User: A tryptophan sits on a helix of this oxidoreductase, amid leucines, phenylalanines and more tryptophans. How do edits to a 65-residue minibinder fare against that site?

Target: MNSKQTLNNKVVVITGATRGIGLGLARAFLHLKWSVMLSARHAEQLQTVITELALEFGATHVHGQCCDVTQIQDLTKLWQEAQAYFGHVDVWINNAGACNAAKAFVEIDPQELKQVVETNILGCMFGSQVALQGMLKQGFGQIFNMEGWGSRGEWSAGMTPYSTSKRAVSYFSQALYKETKHTSIKVGTLSPGMVATDLLMASWQQGEVKNWRKMKWLFMFVIDPPEPVCAYLAQGVSQNQKSNTRIVWMTPWRLALRFLQPYYWRRNPVKGTVLDGL

Starting binder: RKISEESRKKYLENVRKLFKRRGITPDNFDMESLYELMKIQYDFAKKNGLNTRLKESFFDFYKDQ

Here is the predicted structure of the unmutated complex.
């Protein structure tokens, strides 16, 4: 560890951090001079990402641990390793998630249903429980749970298991806030909108074309690359002073103002993907 | 191509009226509010000759939900 590098000494743990929104958040926090503890299921991918980030931001500010969020012992180890390496944890972000193929519920593979529930609901609950236990002992900390389509009751054809899981995460976050509001621990949620990630593309690629076509018109206005979204979310987390906070990228006014911009009427946010031209 | 100043002002006026009428916040922006915003957007697009990939059948289908 290089003790000569001085950063703001804030520490964030992010599950599912080797791609998509999780990786974007990790980079955004490092740009804000935080230290980042990454986790992911696949050791080789995780090590590659750690190496890249450490070269760019300094090894003393980047660490990682393999973690399957459906296994509470992995999350316990993740907390312990973050605390051992950085000394404390200021923020814990339950970001790891799975999504089902966007097709009729009756046709979705039961193992896919199981994975969505275990990753999105159980993984979020296990991560929150481990973080809360550690933060109560610490005397401070913030837990943020990642929202998604369905968190506020949104419906679209083909997304029933995923949106069910995200509604559950939203309710769980509210209930956990009520349970912890008399402590020093804050609980909130992050709403990234629709971000151009491998998870998003895989869900629609493996689903029914008609479901994609129903949502295509909305996607022209709402899908964003991860970088600006994650910068906005990380800034909101870094400045947050209260519990029960919801940090929202795609506000109603942001969407309304996009309709004034011809760029959004002409763009193809899935250009070059298997969804292009559908 | 440039959106006329009059059209832009009318669009924003309609959005402000919708948001005030429904008390819109990020926490209460539901699918019905999204649908109403999309109607305002569709009318704006038609007036300004923008590509209207939005189909009125989607609005009819959504209202039936």
């Amino acid at each position: 560890m290089n003790s000569k590098q001085t950063l703001n000494n804030k520490v964030v743990v992010i599950t599912g951090a080797t791609r998509g929104i999780g990786l974007g958040l990790a980079r955004a926090f490092l740009h804000l001079k935080w230290s980042v503890m990454l986790s992911a299921r696949h050791a080789e991918q995780l090590q590659t990402v750690i190496t890249e980030l450490a070269l760019e931001f300094g090894a003393t500010h980047v660490h990682g641990q393999c973690c399957d969020v459906t296994q509470i012992q992995d999350l316990t180890k993740l907390w312990q390793e973050a605390q051992a390496y950085f000394g404390h944890v200021d923020v814990w972000i339950n970001n790891a998630g799975a999504c089902n193929a966007a097709k009729a519920f009756v046709e979705i593979d039961p193992q896919e249903l199981k994975q969505v529930v275990e990753t999105n609901i159980l993984g979020c609950m296990f991560g929150s429980q481990v973080a809360l236990q550690g933060m109560l002992k610490q005397g401070f900390g913030q837990i943020f749970n990642m929202e998604g389509w369905g968190s506020r009751g949104e419906w679209s054809a083909g997304m029933t298991p995923y949106s069910t899981s995200k509604r559950a995460v939203s309710y769980f976050s509210q209930a956990l806030y009520k349970e912890t509001k008399h402590t020093s621990i804050k609980v909130g949620t992050l709403s990234p909108g629709m971000v151009a990630t491998d998870l998003l593309m895989a869900s629609w690629q493996q689903g029914e074309v008609k479901n994609w076509r129903k949502m295509k018109w909305l996607f022209m206005f709402v899908i964003d690359p991860p970088e600006p979204v994650c910068a906005y979310l990380a800034q909101g987390v870094s400045q947050n002073q209260k519990s029960n906070t919801r940090i929202v990228w795609m506000t109603p006014w942001r969407l309304a103002l996009r309709f004034l911009q011809p760029y959004y009427w002409r763009r193809n946010p899935v250009k070059g993907t298997v969804l292009d031209g559908l | 191509r440039k959106i006329s100043e009059e059209s832009r002002k009318k669009y924003l006026e309609n959005v402000r009226k919708l948001f005030k009428r429904r008390g819109i916040t990020p926490d209460n922006f539901d699918m019905e509010s999204l649908y109403e915003l999309m109607k305002i957007q569709y009318d704006f697009a038609k007036k300004n000759g923008l590509n209207t990939r939005l189909k009125e059948s989607f609005f009819d289908f959504y209202k039936d939900q």

Reply: That is the target's Trp253, part of a largely hydrophobic surface. All structures and binding outcomes here come from computation, with none measured. Each edit is made to the current lead and compared with it, beginning with the starting binder.

User: What does changing the binder's phenylalanine 19 to histidine do?

Reply: It is predicted to be severely damaging. Phe19, on the first helix, rests against the target's Pro252 and Trp253, and with histidine the binder has no reliable modelled placement. A smaller, polar ring probably suits that greasy patch poorly.

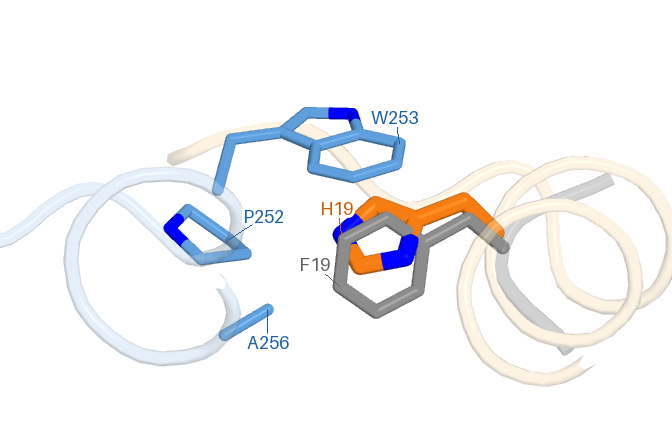
Phenylalanine 19 to histidine near the target's Pro252, Trp253 and Ala256, with the old side chain gray, the new one orange and target residues blue. Dashes in these pictures mark polar contacts in a single prediction; the discussion ignores those that don't recur across predictions.

User: And asparagine 51 to histidine?

Reply: This edit is predicted to be advantageous, and the design becomes the current lead. Asn51, in a loop, only grazes the target's Trp265, and histidine makes no lasting contact. The benefit may be indirect: the binder's Arg53 leaves the like-charged target Lys216 and hydrogen-bonds to the Trp265 backbone, while the binder's Phe58 reaches the target's Phe259.

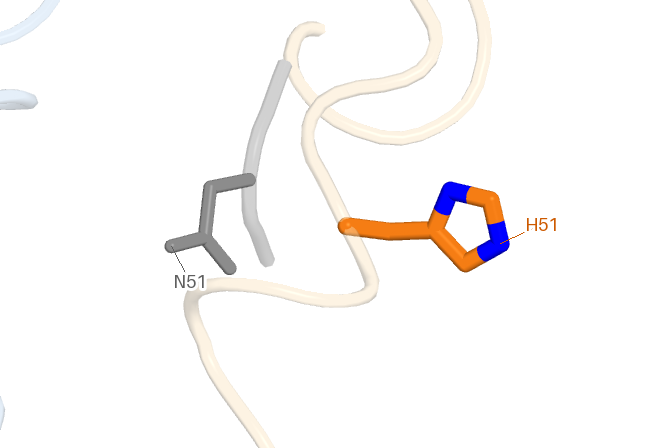
Asparagine 51 to histidine, with no target residue near enough to draw.

User: How about arginine 16 to phenylalanine?

Reply: The design is predicted to suffer heavy damage. Both side chains lie against the target's Trp253 from the first helix, so the local contact doesn't explain it. Farther off, the binder's Phe58 loses the target's Phe259, and its Phe61 loses Trp149 and Leu218, suggesting a shifted fit.

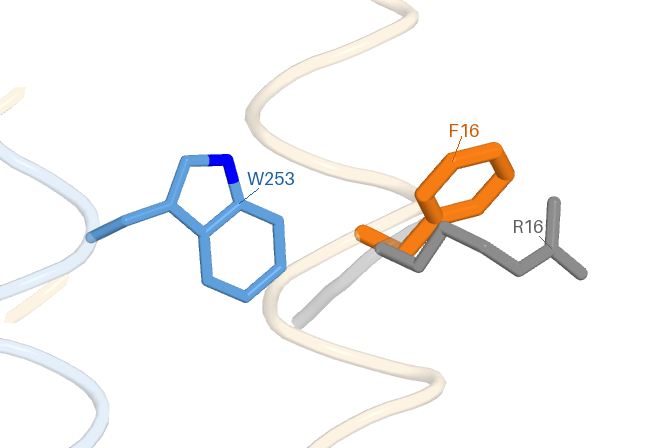
Arginine 16 to phenylalanine beside the target's Trp253.

User: What happens with leucine 54 to lysine?

Reply: That is predicted to be advantageous, so the current lead now carries His51 and Lys54. The loop leucine touches the target's Trp265, whereas lysine has no persistent partner and may prefer water. The binder's second helix gains contacts: Met31 with the target's Trp149, Leu34 with Leu218, and Leu37 with Phe259. These plausibly outweigh losing Arg53's hydrogen bond, Phe58's contact with Phe259 and Phe61's with Trp149.

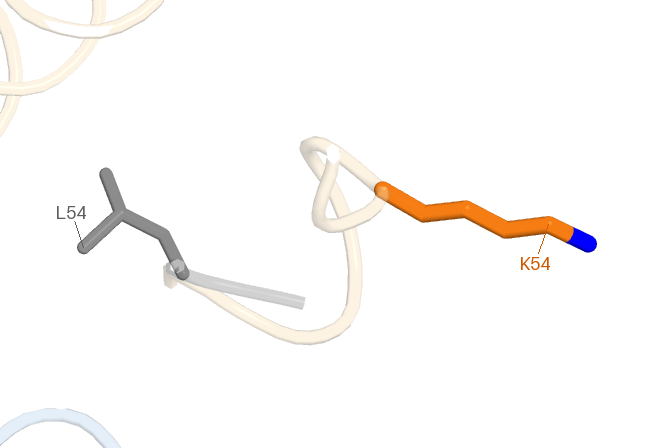
Leucine 54 to lysine, with no target residue within drawing range.

User: Next, serine 57 to alanine?

Reply: Alanine is predicted to be damaging. Ser57, on the third helix, brushes the target's Trp217, and alanine keeps no regular contact. The binder's Phe58 trades the target's Phe221 for Trp217, and its Met38 loses Leu218, so removing the hydroxyl may disturb how these helices sit.

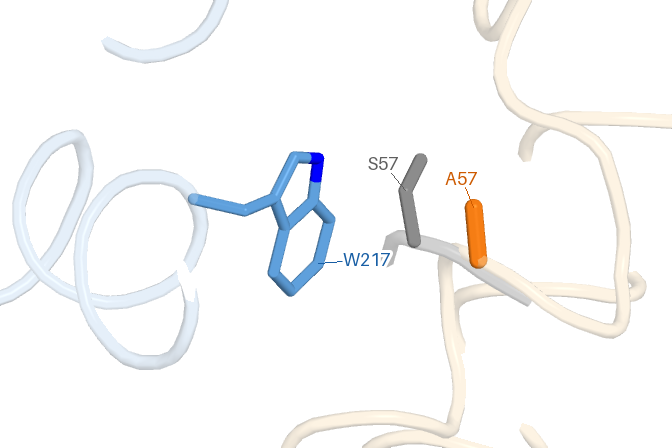
Serine 57 to alanine near the target's Trp217.

User: What about aspartate 64 to arginine?

Reply: It is predicted to be strongly damaging. Asp64, in the binder's tail, touches the target's Trp155 and forms a salt bridge with Lys214. Arginine keeps neither, probably because its positive charge is unwelcome beside lysine. The binder's Met38 and Arg53 also lose target contacts.

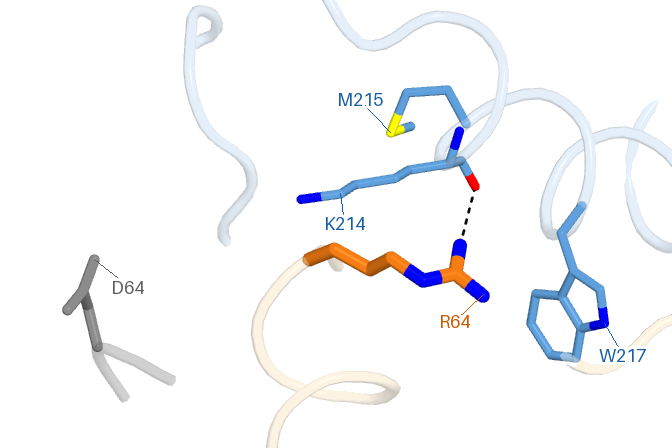
Aspartate 64 to arginine near the target's Lys214, Met215 and Trp217.

User: How does glutamine 41 to arginine fare?

Reply: The prediction is that it is highly damaging. Gln41, on the second helix, lies against the target's Phe259, and arginine leaves the docking uncertain. A longer, charged side chain may be hard to accommodate on this aromatic surface.

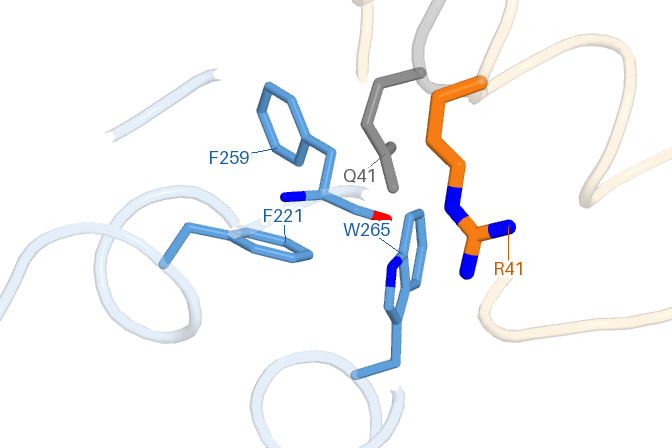
Glutamine 41 to arginine with the target's Phe221, Phe259 and Trp265.

User: And phenylalanine 61 to tryptophan?

Reply: This is predicted to be very damaging. Phe61, on the third helix, nestles against the target's Met215 and Leu218 and shares a backbone hydrogen bond with Lys214. Tryptophan touches Lys214 and still bonds to its backbone, but loses both hydrophobic partners, suggesting the larger ring fits badly. The binder's Met38 gains the target's Trp217, but Phe58, Asp60 and Gln65 all lose contacts.

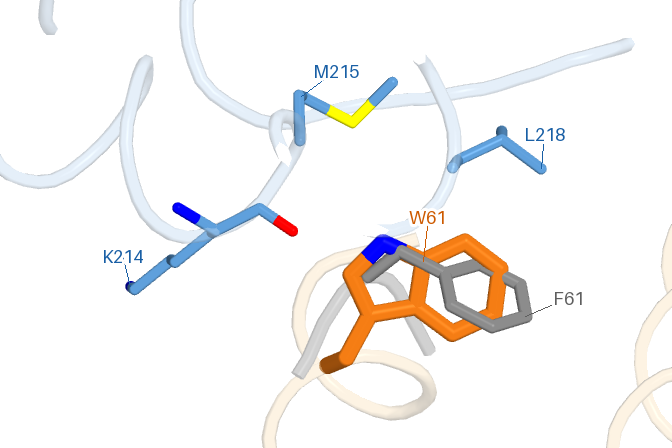
Phenylalanine 61 to tryptophan with the target's Lys214, Met215 and Leu218.

User: What of arginine 1 to tyrosine?

Reply: Tyrosine is predicted to be damaging. The binder's terminal arginine sits near the target's like-charged Arg266, while tyrosine touches Pro262, and the binder's Phe58 picks up Trp217. These changes look helpful, so the contacts don't account for the result.

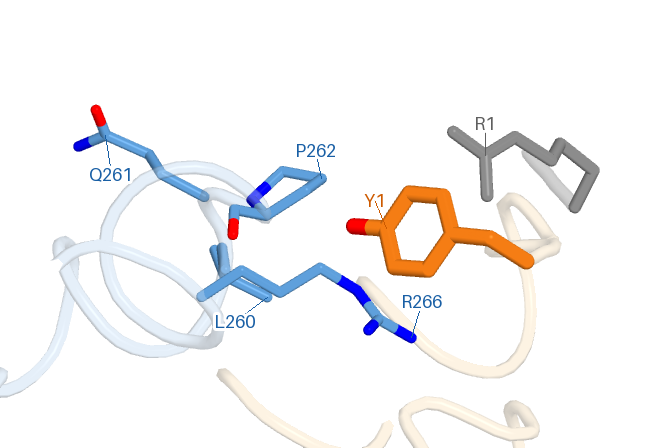
Arginine 1 to tyrosine near the target's Leu260, Gln261, Pro262 and Arg266.

User: How does valine 15 to isoleucine turn out?

Reply: It is predicted to be badly damaging. Both residues touch the target's Trp253 and Ala256 from the first helix. However, the binder's Met38 loses the target's Leu218 and Phe259, and its Phe58 swaps Phe221 for Trp217. The extra carbon may crowd a snug spot and displace the other helices.

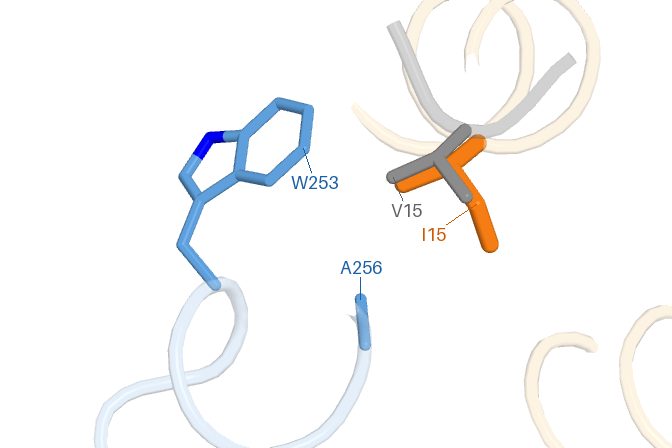
Valine 15 to isoleucine beside the target's Trp253 and Ala256.

User: And phenylalanine 58 to valine?

Reply: This design is predicted to be damaged by the edit. Phe58 reaches from the third helix to the target's Phe221, whereas valine touches Trp217 instead. The binder's Leu34 loses the target's Leu218, Asp60 loses Lys214, and Phe61 loses its backbone hydrogen bond. The aromatic ring's reach probably helps seat this helix.

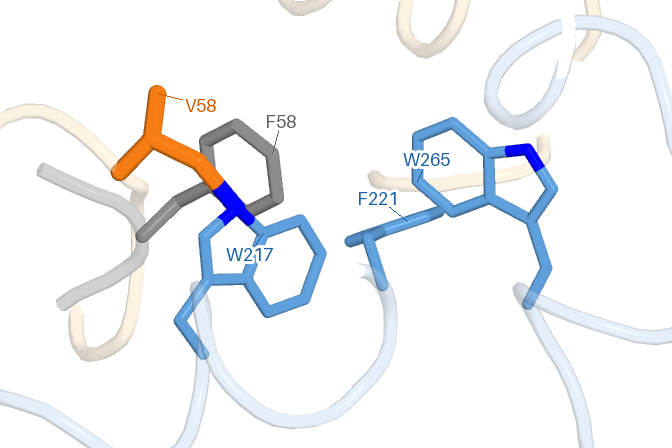
Phenylalanine 58 to valine with the target's Trp217, Phe221 and Trp265.

User: What follows from arginine 8 to glutamate?

Reply: Glutamate is predicted to be severely damaging. Arg8, on the first helix, leans against the target's Leu260, and after the edit no dependable binding arrangement emerges. Arginine's long hydrocarbon stem may cover the leucine better, though the charge reversal could also matter.

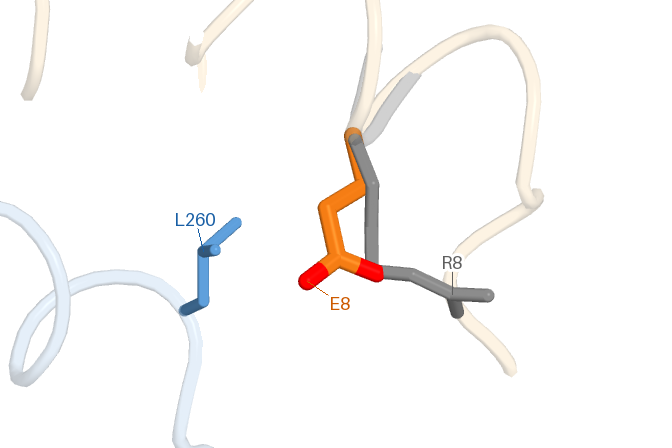
Arginine 8 to glutamate beside the target's Leu260.

User: How about tyrosine 11 to leucine?

Reply: That edit is predicted to be deeply damaging. Tyr11, also on the first helix, touches the target's Ala256, Phe259 and Leu260 and hydrogen-bonds to the Ala256 backbone. With leucine, the binder's position becomes doubtful. Leucine lacks both ring and hydroxyl, and either loss could be responsible.

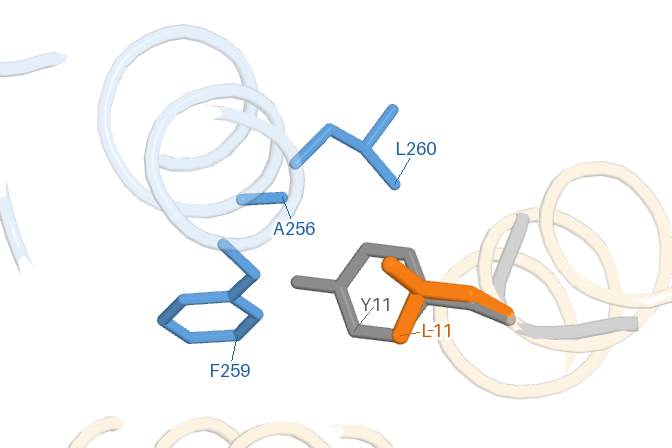
Tyrosine 11 to leucine with the target's Ala256, Phe259 and Leu260.

User: And phenylalanine 61 to aspartate?

Reply: Aspartate is predicted to be damaging, though less so than tryptophan. It forms a salt bridge with the target's Lys214 and touches Trp155, but gives up Met215, Leu218 and the backbone hydrogen bond. The binder's Phe58, Asp60 and Asp64 lose contacts too. Both replacements abandon the same hydrophobic pair, suggesting that phenylalanine's fit there matters.

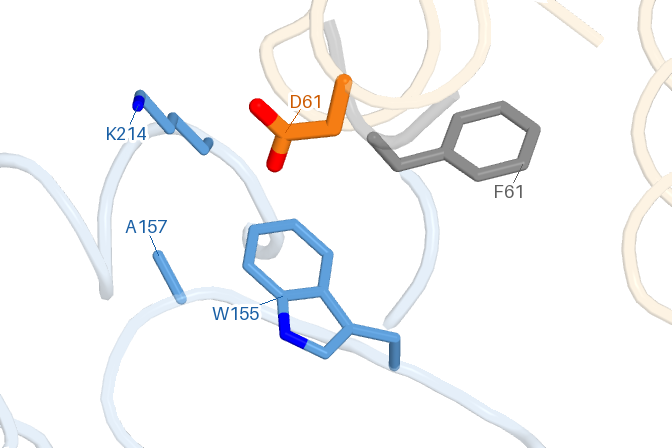
Phenylalanine 61 to aspartate near the target's Trp155, Ala157 and Lys214.

User: Which design is best overall?

Reply: The one carrying asparagine 51 to histidine and leucine 54 to lysine. It is predicted to bind far better than the starting binder, with a confidently modelled interface.

Best design: RKISEESRKKYLENVRKLFKRRGITPDNFDMESLYELMKIQYDFAKKNGLHTRKKESFFDFYKDQ

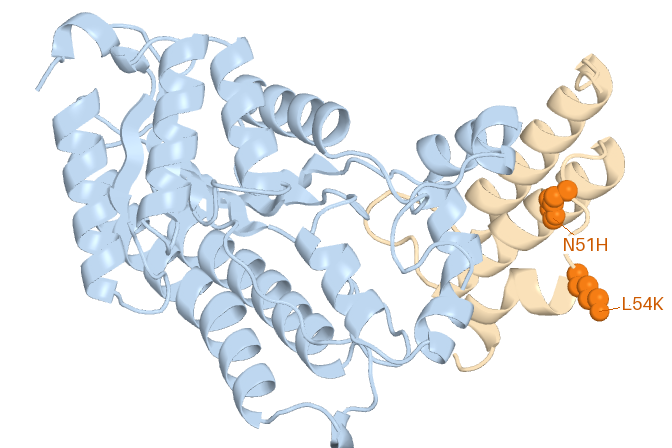
The whole complex, with the target pale blue, the binder pale orange and side chains that differ from the start as orange spheres.

User: What does this target want from a binder?

Reply: The predictions favor closely fitted hydrophobic contacts with polar links at the edges. Along the target's stretch from Pro252 to Leu260, they favor the binder's long Arg8, hydrogen-bonding aromatic Tyr11, compact Val15, nonpolar Phe19 and neutral Gln41. The binder's Leu34, Leu37 and Met38 add greasy cover around the target's Leu218 and Phe259, while phenylalanines at 58 and 61 meet Phe221, Met215 and Leu218.

At the rim, the predictions favor an acid at binder position 64, facing the target's Lys214. The binder's Asp27 likewise pairs with the target's Arg246, though no edit tests it. Histidine and lysine are preferred at loop positions 51 and 54, apparently through indirect effects, and Arg1, Arg16 and Ser57 are best kept.

The predictions argue against extra bulk at 15 or 61, smaller side chains at 11 or 58, a polar ring at 19, positive charge at 41 or 64, and negative charge at 8 or 61.